Side-chain swaps in a nanobody against a DUF7678 domain-containing protein

The surface this nanobody (VHH) covers on its target, a DUF7678 domain-containing protein, takes in one side of a helix, the neighboring strands and a short loop. No binding measurements enter this account; every structure and every effect is a prediction.

Target sequence: MWSEGILTGPKTGVPYKYWVKHYEEGSEFGIDGGRISKLTIRRLNDHRDLCNYDRGWDVKPAGEVRAVYAMILEKYN

Starting nanobody: QVQLQESGGGLVQAGGSLRLSCAASGNISSAIYLGWYRQAPGKEREFVAGIAGSFTEYADSVKGRFTISRDNAKNTVYLQMNSLKPEDTAVYYCAAGFLNRLNPYWGQGTQVTVSS

This is the structural model for those sequences.
């Protein structure tokens, strides 16, 4: 199942868009064995992808994107 | 609907400590993040500290001196401020953010004044 949305970076106030593929149960492919198998977080002021997980880490969140990432995990993982 | 009310501000001498509280009305046990911000006269509001789940983050200017914590049973977030400096003088605001909502809810603020 795919979900998407936007939210505000807590330090900068800039909007981020996210896309998340998630399941009803966790798996070895999920973030920390959780339900999220794919996640992208894009900063909308410059369109850069600052977090990307695809059954494994490609771009780990850093800086305030860690807060954005934590918010998404609370909902979907 | 969420309403936030800060308390615990006041006048304190440099080197002192204060503990700010932010009590929420409504159901914020599922709030995605809680943060503290401050605004000194003539300056823009700035981030101080935030908490989302087990993740915490601090502005560089307060690291090692301030601690954010959350008590979900009391719908309250705290800011423990130690080793206060005159430059920490500001109105402190708490804010609550939710997933898929761009604008957080804001409190009315509490004044912290640090005298030398």
């Amino acid at each position: 199942m795919w979900s998407e949305g936007i939210l505000t970076g807590p330090k900068t106030g800039v909007p981020y868009k996210y896309w998340v593929k998630h399941y009803e149960e966790g798996s070895e492919f999920g973030i920390d064995g959780g339900r999220i198998s794919k996640l992208t977080i894009r900063r909308l002021n410059d369109h850069r992808d600052l977090c990307n997980y695809d059954r494994g880490w490609d771009v780990k969140p850093a800086g305030e994107v860690r807060a954005v990432y934590a918010m998404i995990l609370e909902k979907y993982n | 609907q969420v309403q936030l009310q800060e308390s615990g501000g006041g006048l304190v001498q440099a080197g002192g400590s204060l503990r700010l509280s932010c009590a929420a009305s409504g159901n914020i046990s599922s709030a995605i993040y809680l943060g503290w911000y401050r605004q000194a006269p003539g300056k823009e509001r700035e981030f101080v500290a935030g908490i989302a789940g087990s993740f915490t983050e601090y502005a560089d200017s307060v690291k090692g001196r301030f601690t954010i914590s959350r008590d979900n049973a009391k719908n309250t977030v705290y800011l423990q401020m130690n080793s206060l400096k005159p430059e920490d003088t500001a109105v402190y605001y708490c804010a609550a953010g939710f997933l898929n909502r761009l604008n957080p809810y804001w409190g009315q603020g509490t004044q912290v004044t640090v005298s030398s």

Residues are numbered sequentially along each chain, not by an antibody scheme. At the outset, the binder's CDR1 and CDR2 meet the target helix around Ala70 and Met71, its framework reaches the target loop at Pro10 and Lys11, and its CDR3 lies along the target strand from Ile6 to Thr8. Each step makes swaps in the binder and is compared with the baseline, the best design so far.

Step 1. Problem: After Y33K and L102F, does the binder bind the target more or less avidly? Solution: Far less avidly, the prediction says, and the baseline stays. Tyr33 in CDR1 rests on target Pro10 and Met71, and Leu102 in CDR3 on target Ile6 and Leu7. The variant has no reliable pose, so its contacts are unknown. A charged lysine plausibly suits that nonpolar patch poorly, but the swaps cannot be judged separately.

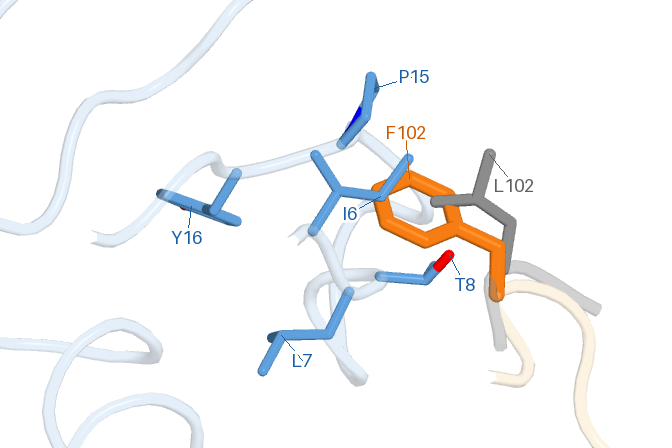
L102F laid onto the baseline's pose near target Ile6, Leu7, Thr8 and Pro15, with the old side chain gray, the new one orange and target residues blue. These views use one predicted model apiece and draw its polar contacts as dashes; the text follows the consensus of the predictions, so the two can differ.

Step 2. Problem: Is the F55Y, L99K variant predicted to be the better binder here? Solution: No, it is predicted to be much worse, and is set aside. Phe55 in CDR2 covers target Arg66, Ala67 and Ala70, while Leu99 in CDR3 nestles among target Leu7, Tyr18, Met71 and Lys75. No convincing complex emerges. Putting a charge in that greasy pocket, beside another lysine, is the likelier cause.

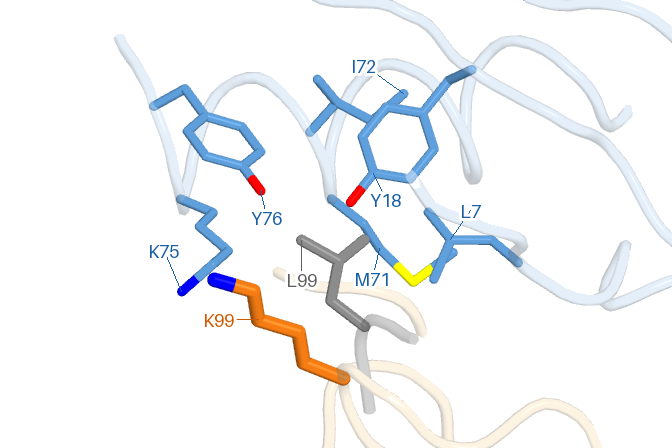
L99K among target Leu7, Tyr18, Met71 and Lys75.

Step 3. Problem: If the binder carried Y33D, F55L and E57Y, would its binding get stronger? Solution: No, it is expected to weaken greatly, so the baseline holds. The swaps remove the rings at 33 and 55 and the acid of Glu57 in CDR2, which forms a salt bridge with target Lys11. With no trustworthy pose, the blame cannot be apportioned.

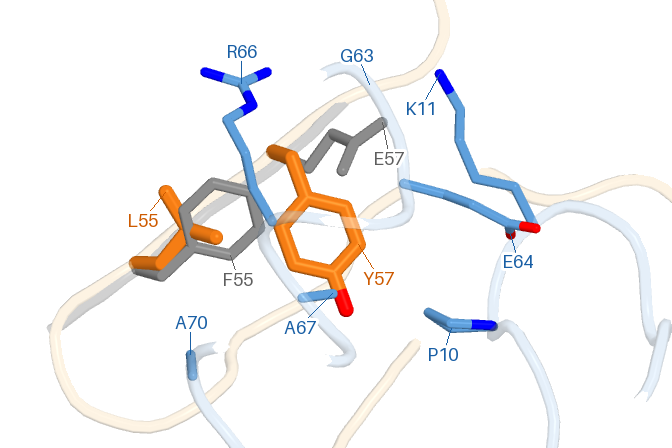
E57Y and F55L laid onto the baseline's pose near target Lys11, Arg66, Ala67 and Ala70.

Step 4. Problem: Could you tell me whether E57Y with Y58D improves affinity? Solution: No, predicted affinity drops, and neither is kept. Tyr57 trades the salt bridge to target Lys11 for packing on target Gly63 and Glu64, and Asp58 loses Tyr58's faint touch on that lysine. In CDR3, Leu99 leaves target Leu7 and Asn100 loses its hydrogen bonds to target Ile6, suggesting that the whole binder shifts.

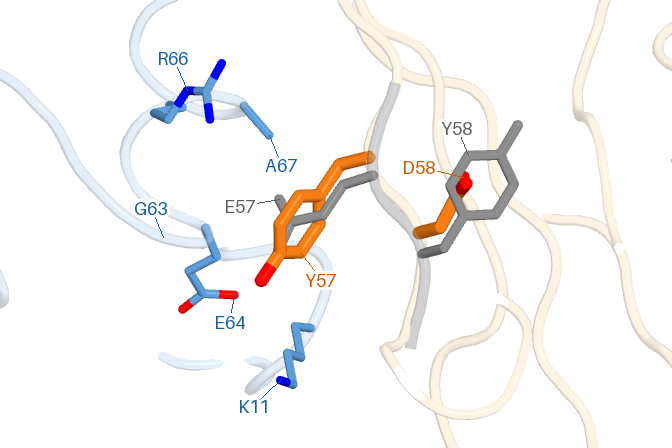
E57Y and Y58D near target Lys11, Gly63 and Glu64.

Step 5. Problem: May I ask whether Y33V with L99I is bad news for binding? Solution: Yes, very bad news by the prediction, and the baseline stands. The variant cannot be placed with confidence. Both positions stay hydrophobic, but valine may be too short to span target Pro10 and Met71, and isoleucine brings a different shape to the pocket by target Tyr18.

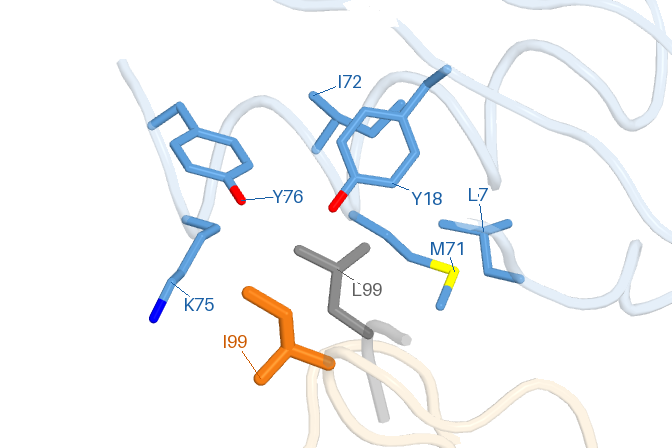
L99I laid onto the baseline's pose among target Leu7, Tyr18, Met71 and Lys75.

Step 6. Problem: After S29D, I32N and R101I, is the target bound more or less avidly? Solution: Far more avidly, as modelled, and this becomes the baseline. Position 29 makes no lasting contact either way, Asn32 only grazes the target Met71 that Ile32 leaned on, and Ile101 brushes target Ile6 and Leu7, where Arg101 brushed Ile6. Nearby, binder Ser30 and Ala31 settle on target Glu74, Ser30 with a hydrogen bond, though Asn100 loses its bonds to target Ile6. A reseated CDR1 may explain the gain, but no single swap earns the credit.

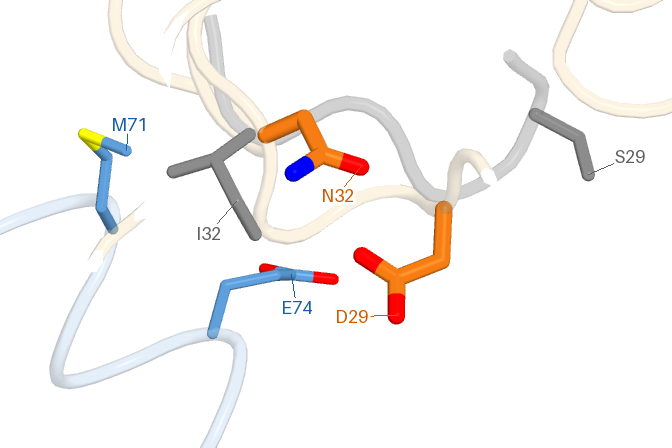
I32N and S29D near target Met71 and Glu74.

Step 7. Problem: Is the S30R, G97F variant predicted to be the better binder? Solution: Yes, it is predicted better, and both swaps carry forward. Gly97 in CDR3 hardly reaches target Met71, whereas Phe97 lies against target Thr8 and Pro10, probably filling empty space. Binder Asn100 regains its backbone pairing with target Ile6. The gain comes even though Arg30 gives up Ser30's hold on target Glu74 and Ala31 slips off the helix.

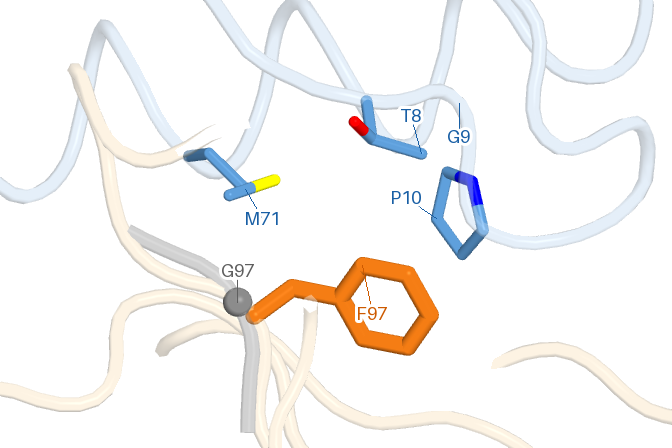
G97F beside target Thr8, Gly9, Pro10 and Met71.

Step 8. Problem: If the binder carried Y33A and F97I, would binding get stronger? Solution: No, it is computed to weaken, and the baseline is unchanged. Tyr33 by now spans target Pro10, Ala67 and Met71, but Ala33 reaches only Met71. Ile97 keeps target Pro10 and loses Thr8, and binder Glu57 loses its salt bridge to target Lys11. The smaller side chains seem to leave this region underfilled.

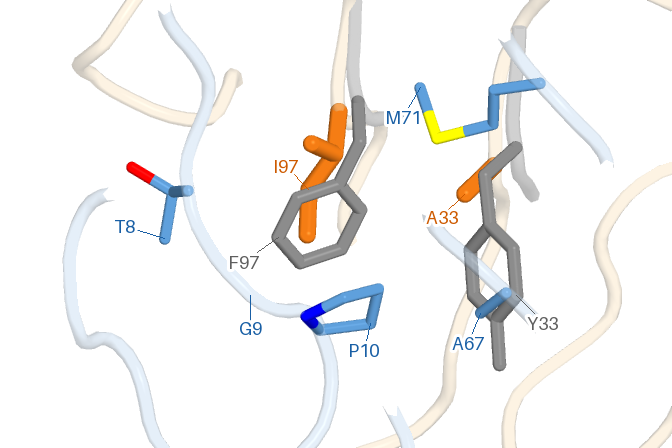
F97I and Y33A near target Thr8, Pro10, Ala67 and Met71.

Step 9. Problem: Would you tell me whether Y33D, F97L and L102G together improve affinity? Solution: No, predicted affinity falls steeply, and all are discarded. No dependable pose is found. The swaps remove both rings that flank target Pro10 and the leucine covering target Ile6 and Leu7, so lost nonpolar packing is a reasonable explanation.

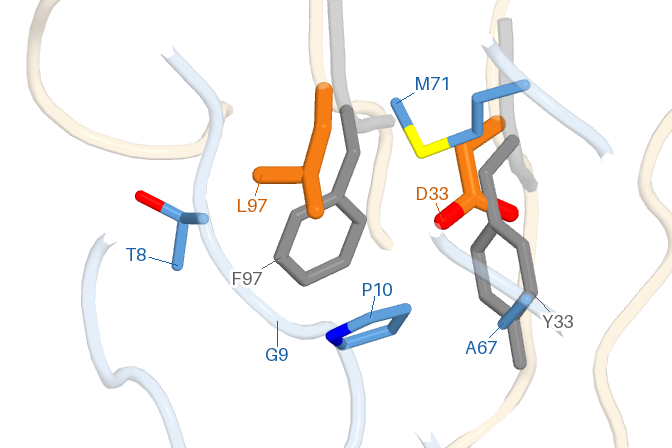
Y33D and F97L laid onto the baseline's pose near target Thr8, Pro10, Ala67 and Met71.

Step 10. Problem: Is N32T with A52V bad news for binding? Solution: No, the prediction is good news, and this is the new baseline. Ala52 in CDR2 touches target Ala70, while the larger Val52 reaches Met71 as well. Thr32 gives up Asn32's contact with that methionine, and binder Ala31 returns to target Glu74 and Lys75. A snugger fit along the helix is plausible, though the swaps are not tested apart.

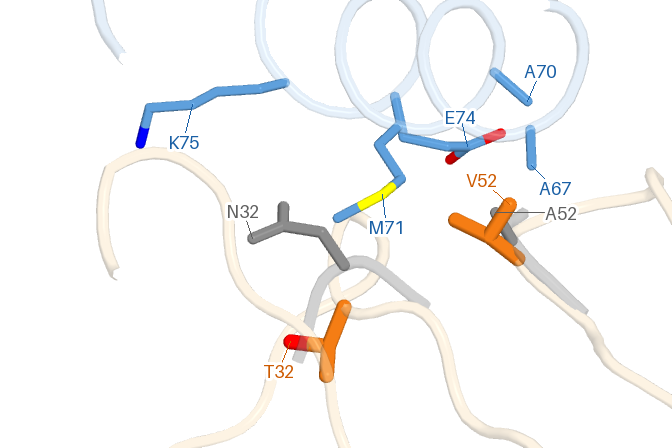
A52V and N32T beside target Ala70, Met71, Glu74 and Lys75.

Step 11. Problem: After S54R, F55L and I101Y, does the binder bind more or less avidly? Solution: Apparently neither; predicted binding looks unchanged, so the baseline stays. Before and after, position 54 only skims target Glu74, and position 101 the target strand. Leu55 loses target Arg66 but still covers Ala67 and Ala70, which suggests that a ring is optional there.

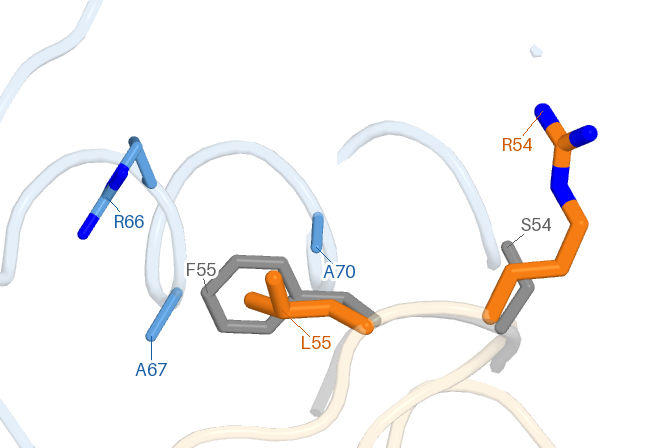
F55L and S54R near target Arg66, Ala67 and Ala70.

Step 12. Problem: Is the N100L, I101P variant predicted to be the better binder? Solution: No, it is predicted worse, and is dropped. Asn100 pairs its backbone with target Ile6 and hydrogen-bonds to target Tyr18, whereas Leu100 and Pro101 merely brush the strand. Binder Leu99 gains a backbone bond to Tyr18, but Leu102 loses target Ile6, Leu7 and Thr8. Leucine has no polar side chain and proline restricts the backbone, so either could unseat CDR3.

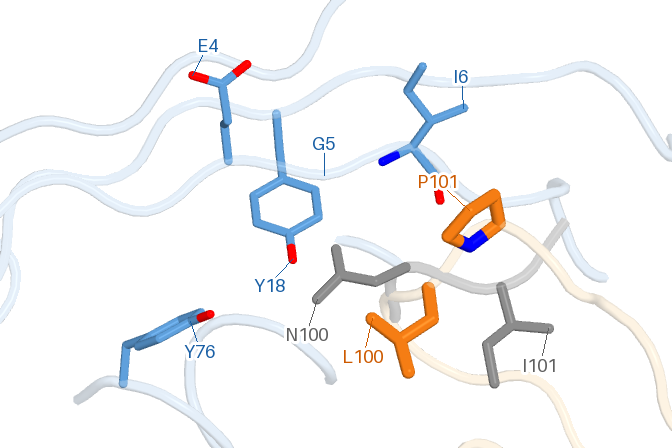
N100L and I101P near target Gly5, Ile6 and Tyr18.

Step 13. Problem: If the binder carried Y33F, F97N and L99G, would binding get stronger? Solution: No, the modelled binding weakens drastically, and the baseline remains. No credible pose results. Glycine would empty the pocket where Leu99 meets target Leu7, Tyr18, Met71, Ile72 and Lys75, and asparagine removes a ring from target Pro10. Such losses could mask any effect of removing Tyr33's hydroxyl.

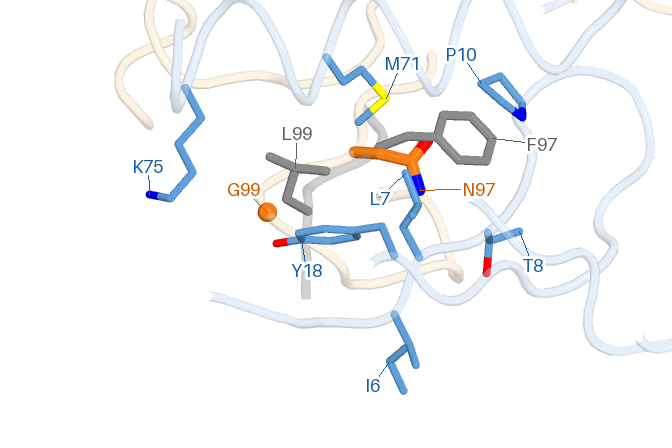
L99G and F97N laid onto the baseline's pose near target Leu7, Pro10, Tyr18 and Met71.

Step 14. Problem: Could you say whether L99I with L102W improves affinity? Solution: No, predicted affinity is steady, and the baseline is retained. Ile99 keeps the pocket contacts apart from target Ile72. Trp102 preserves the packing on target Ile6 and Leu7 and the backbone bond to Thr8, and adds Pro15 with no evident net benefit. Isoleucine's acceptability here points toward Y33V as the trouble in step 5, although the baselines differ.

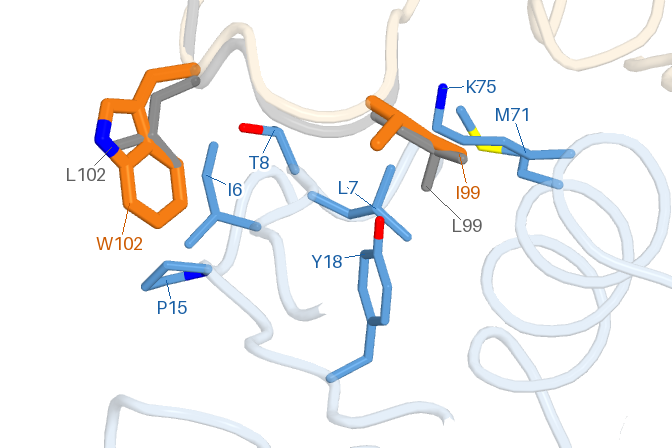
L99I and L102W near target Ile6, Leu7, Pro15, Tyr18 and Met71.

Step 15. Problem: May I ask whether F55Y with E57D is bad news for binding? Solution: No, it is predicted to be neither good nor bad, and neither swap is adopted. Tyr55 covers target Arg66, Ala67 and Ala70 just as Phe55 does. Asp57 forms a salt bridge with target Lys11, on which Glu57 now only rests, so that bridge may be worth little. Tolerance of Tyr55 also strengthens the case against L99K in step 2.

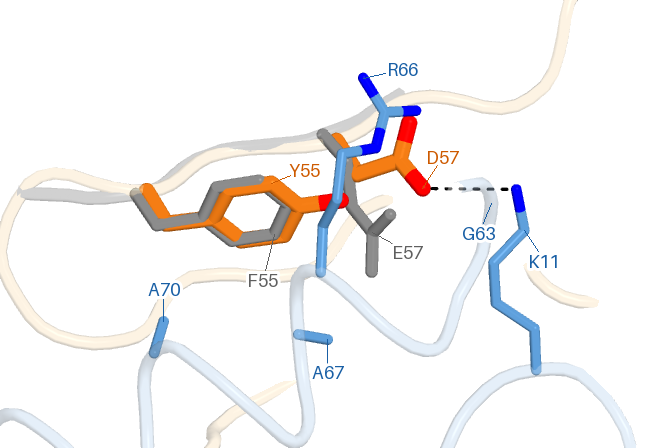
F55Y and E57D near target Lys11, Arg66, Ala67 and Ala70.

Step 16. Problem: After Y33N and L102F, does the binder bind more or less avidly? Solution: Less avidly, the model suggests, so the baseline holds. Asn33 retains target Met71 but loses Pro10 and Ala67. Phe102 keeps the backbone bond to target Thr8 yet moves from Ile6 and Leu7 to Gly13 and Pro15. Binder Arg30 also loses the salt bridge it makes to target Glu74 in this baseline. Lost packing at either swapped position could be responsible.

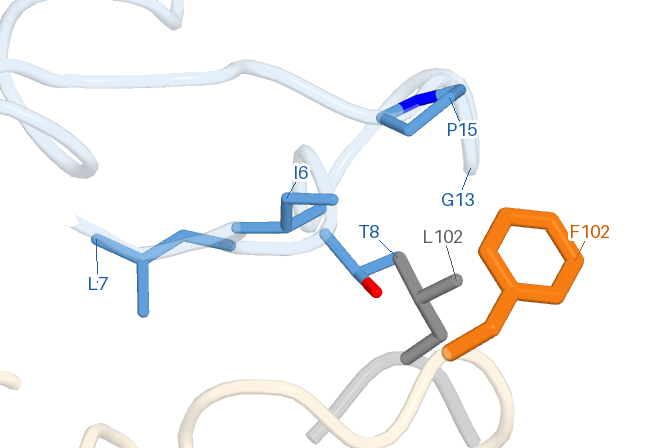
L102F beside target Ile6, Leu7, Gly13 and Pro15.

Step 17. Problem: Is the V52Y, F97N variant predicted to be the better binder? Solution: No, it is predicted far worse, and is left behind. Tyr52 keeps target Ala70 and Met71, Asn97 keeps target Pro10, and they add hydrogen bonds to the backbones of Ala70 and Thr8 respectively. Yet binder Phe55 comes off target Ala70, and Ala31 off target Lys75. Crowding at 52 or the missing ring at 97 may matter, but the contacts do not account for so large a drop.

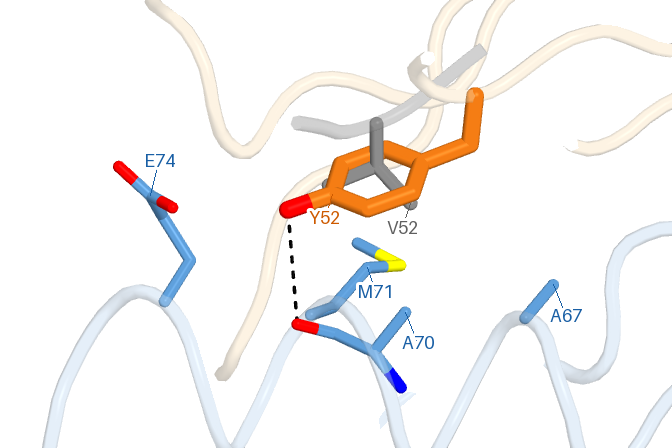
V52Y beside target Ala67, Ala70, Met71 and Glu74.

Step 18. Problem: If the binder carried F55W, F97G and L102N, would binding get stronger? Solution: No, it is expected to weaken sharply, and the baseline stays. Trp55 covers the same helix residues as Phe55, but Gly97 abandons target Thr8 and Pro10. Asn102 pairs its backbone with target Ile6 and Thr8 while losing Leu7, which binder Leu99 also loses. The backbone bonds apparently cannot make up for the missing nonpolar packing.

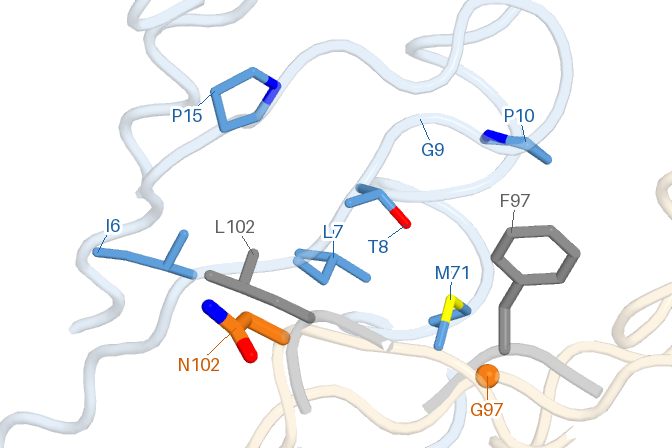
L102N and F97G near target Ile6, Leu7, Thr8 and Pro10.

The best design overall comes from step 10. It carries S29D, S30R, I32T, A52V, G97F and R101I, has a confidently modelled interface, and is predicted to bind far better than the starting nanobody.

Final nanobody: QVQLQESGGGLVQAGGSLRLSCAASGNIDRATYLGWYRQAPGKEREFVAGIVGSFTEYADSVKGRFTISRDNAKNTVYLQMNSLKPEDTAVYYCAAFFLNILNPYWGQGTQVTVSS

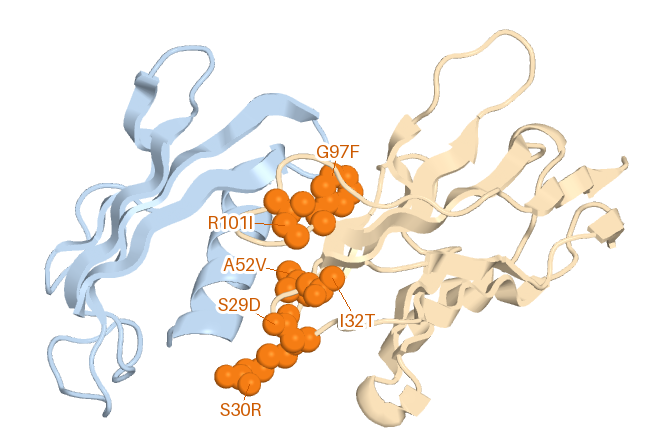
The whole final complex, with the target pale blue, the binder pale orange and the side chains that differ from the start as orange spheres.

What does this target want from a binder? The predictions favor a hydrophobic core, with Tyr33 across target Pro10, Ala67 and Met71, Phe97 on target Thr8 and Pro10, and leucine or isoleucine at 99 in the pocket by target Leu7 and Tyr18. Along the target strand, they favor Asn100 bonding to Ile6 and Tyr18, and a sizeable nonpolar residue at 102, leucine or tryptophan, covering Ile6 and Leu7. Against the target helix, compact Val52 fits, while position 55 accepts phenylalanine, tyrosine or leucine.

At the rim, the favored design has Arg30 and Ala31 on target Glu74, an acid at 57 near target Lys11, and framework Tyr37 and Phe47 against the target loop. The predictions argue against small or charged residues at 33 and 99, loss of the ring at 97, a bulky residue at 52 and proline at 101, and against trading nonpolar packing for hydrogen bonds. Since every swap is tested in company, these preferences remain inferences.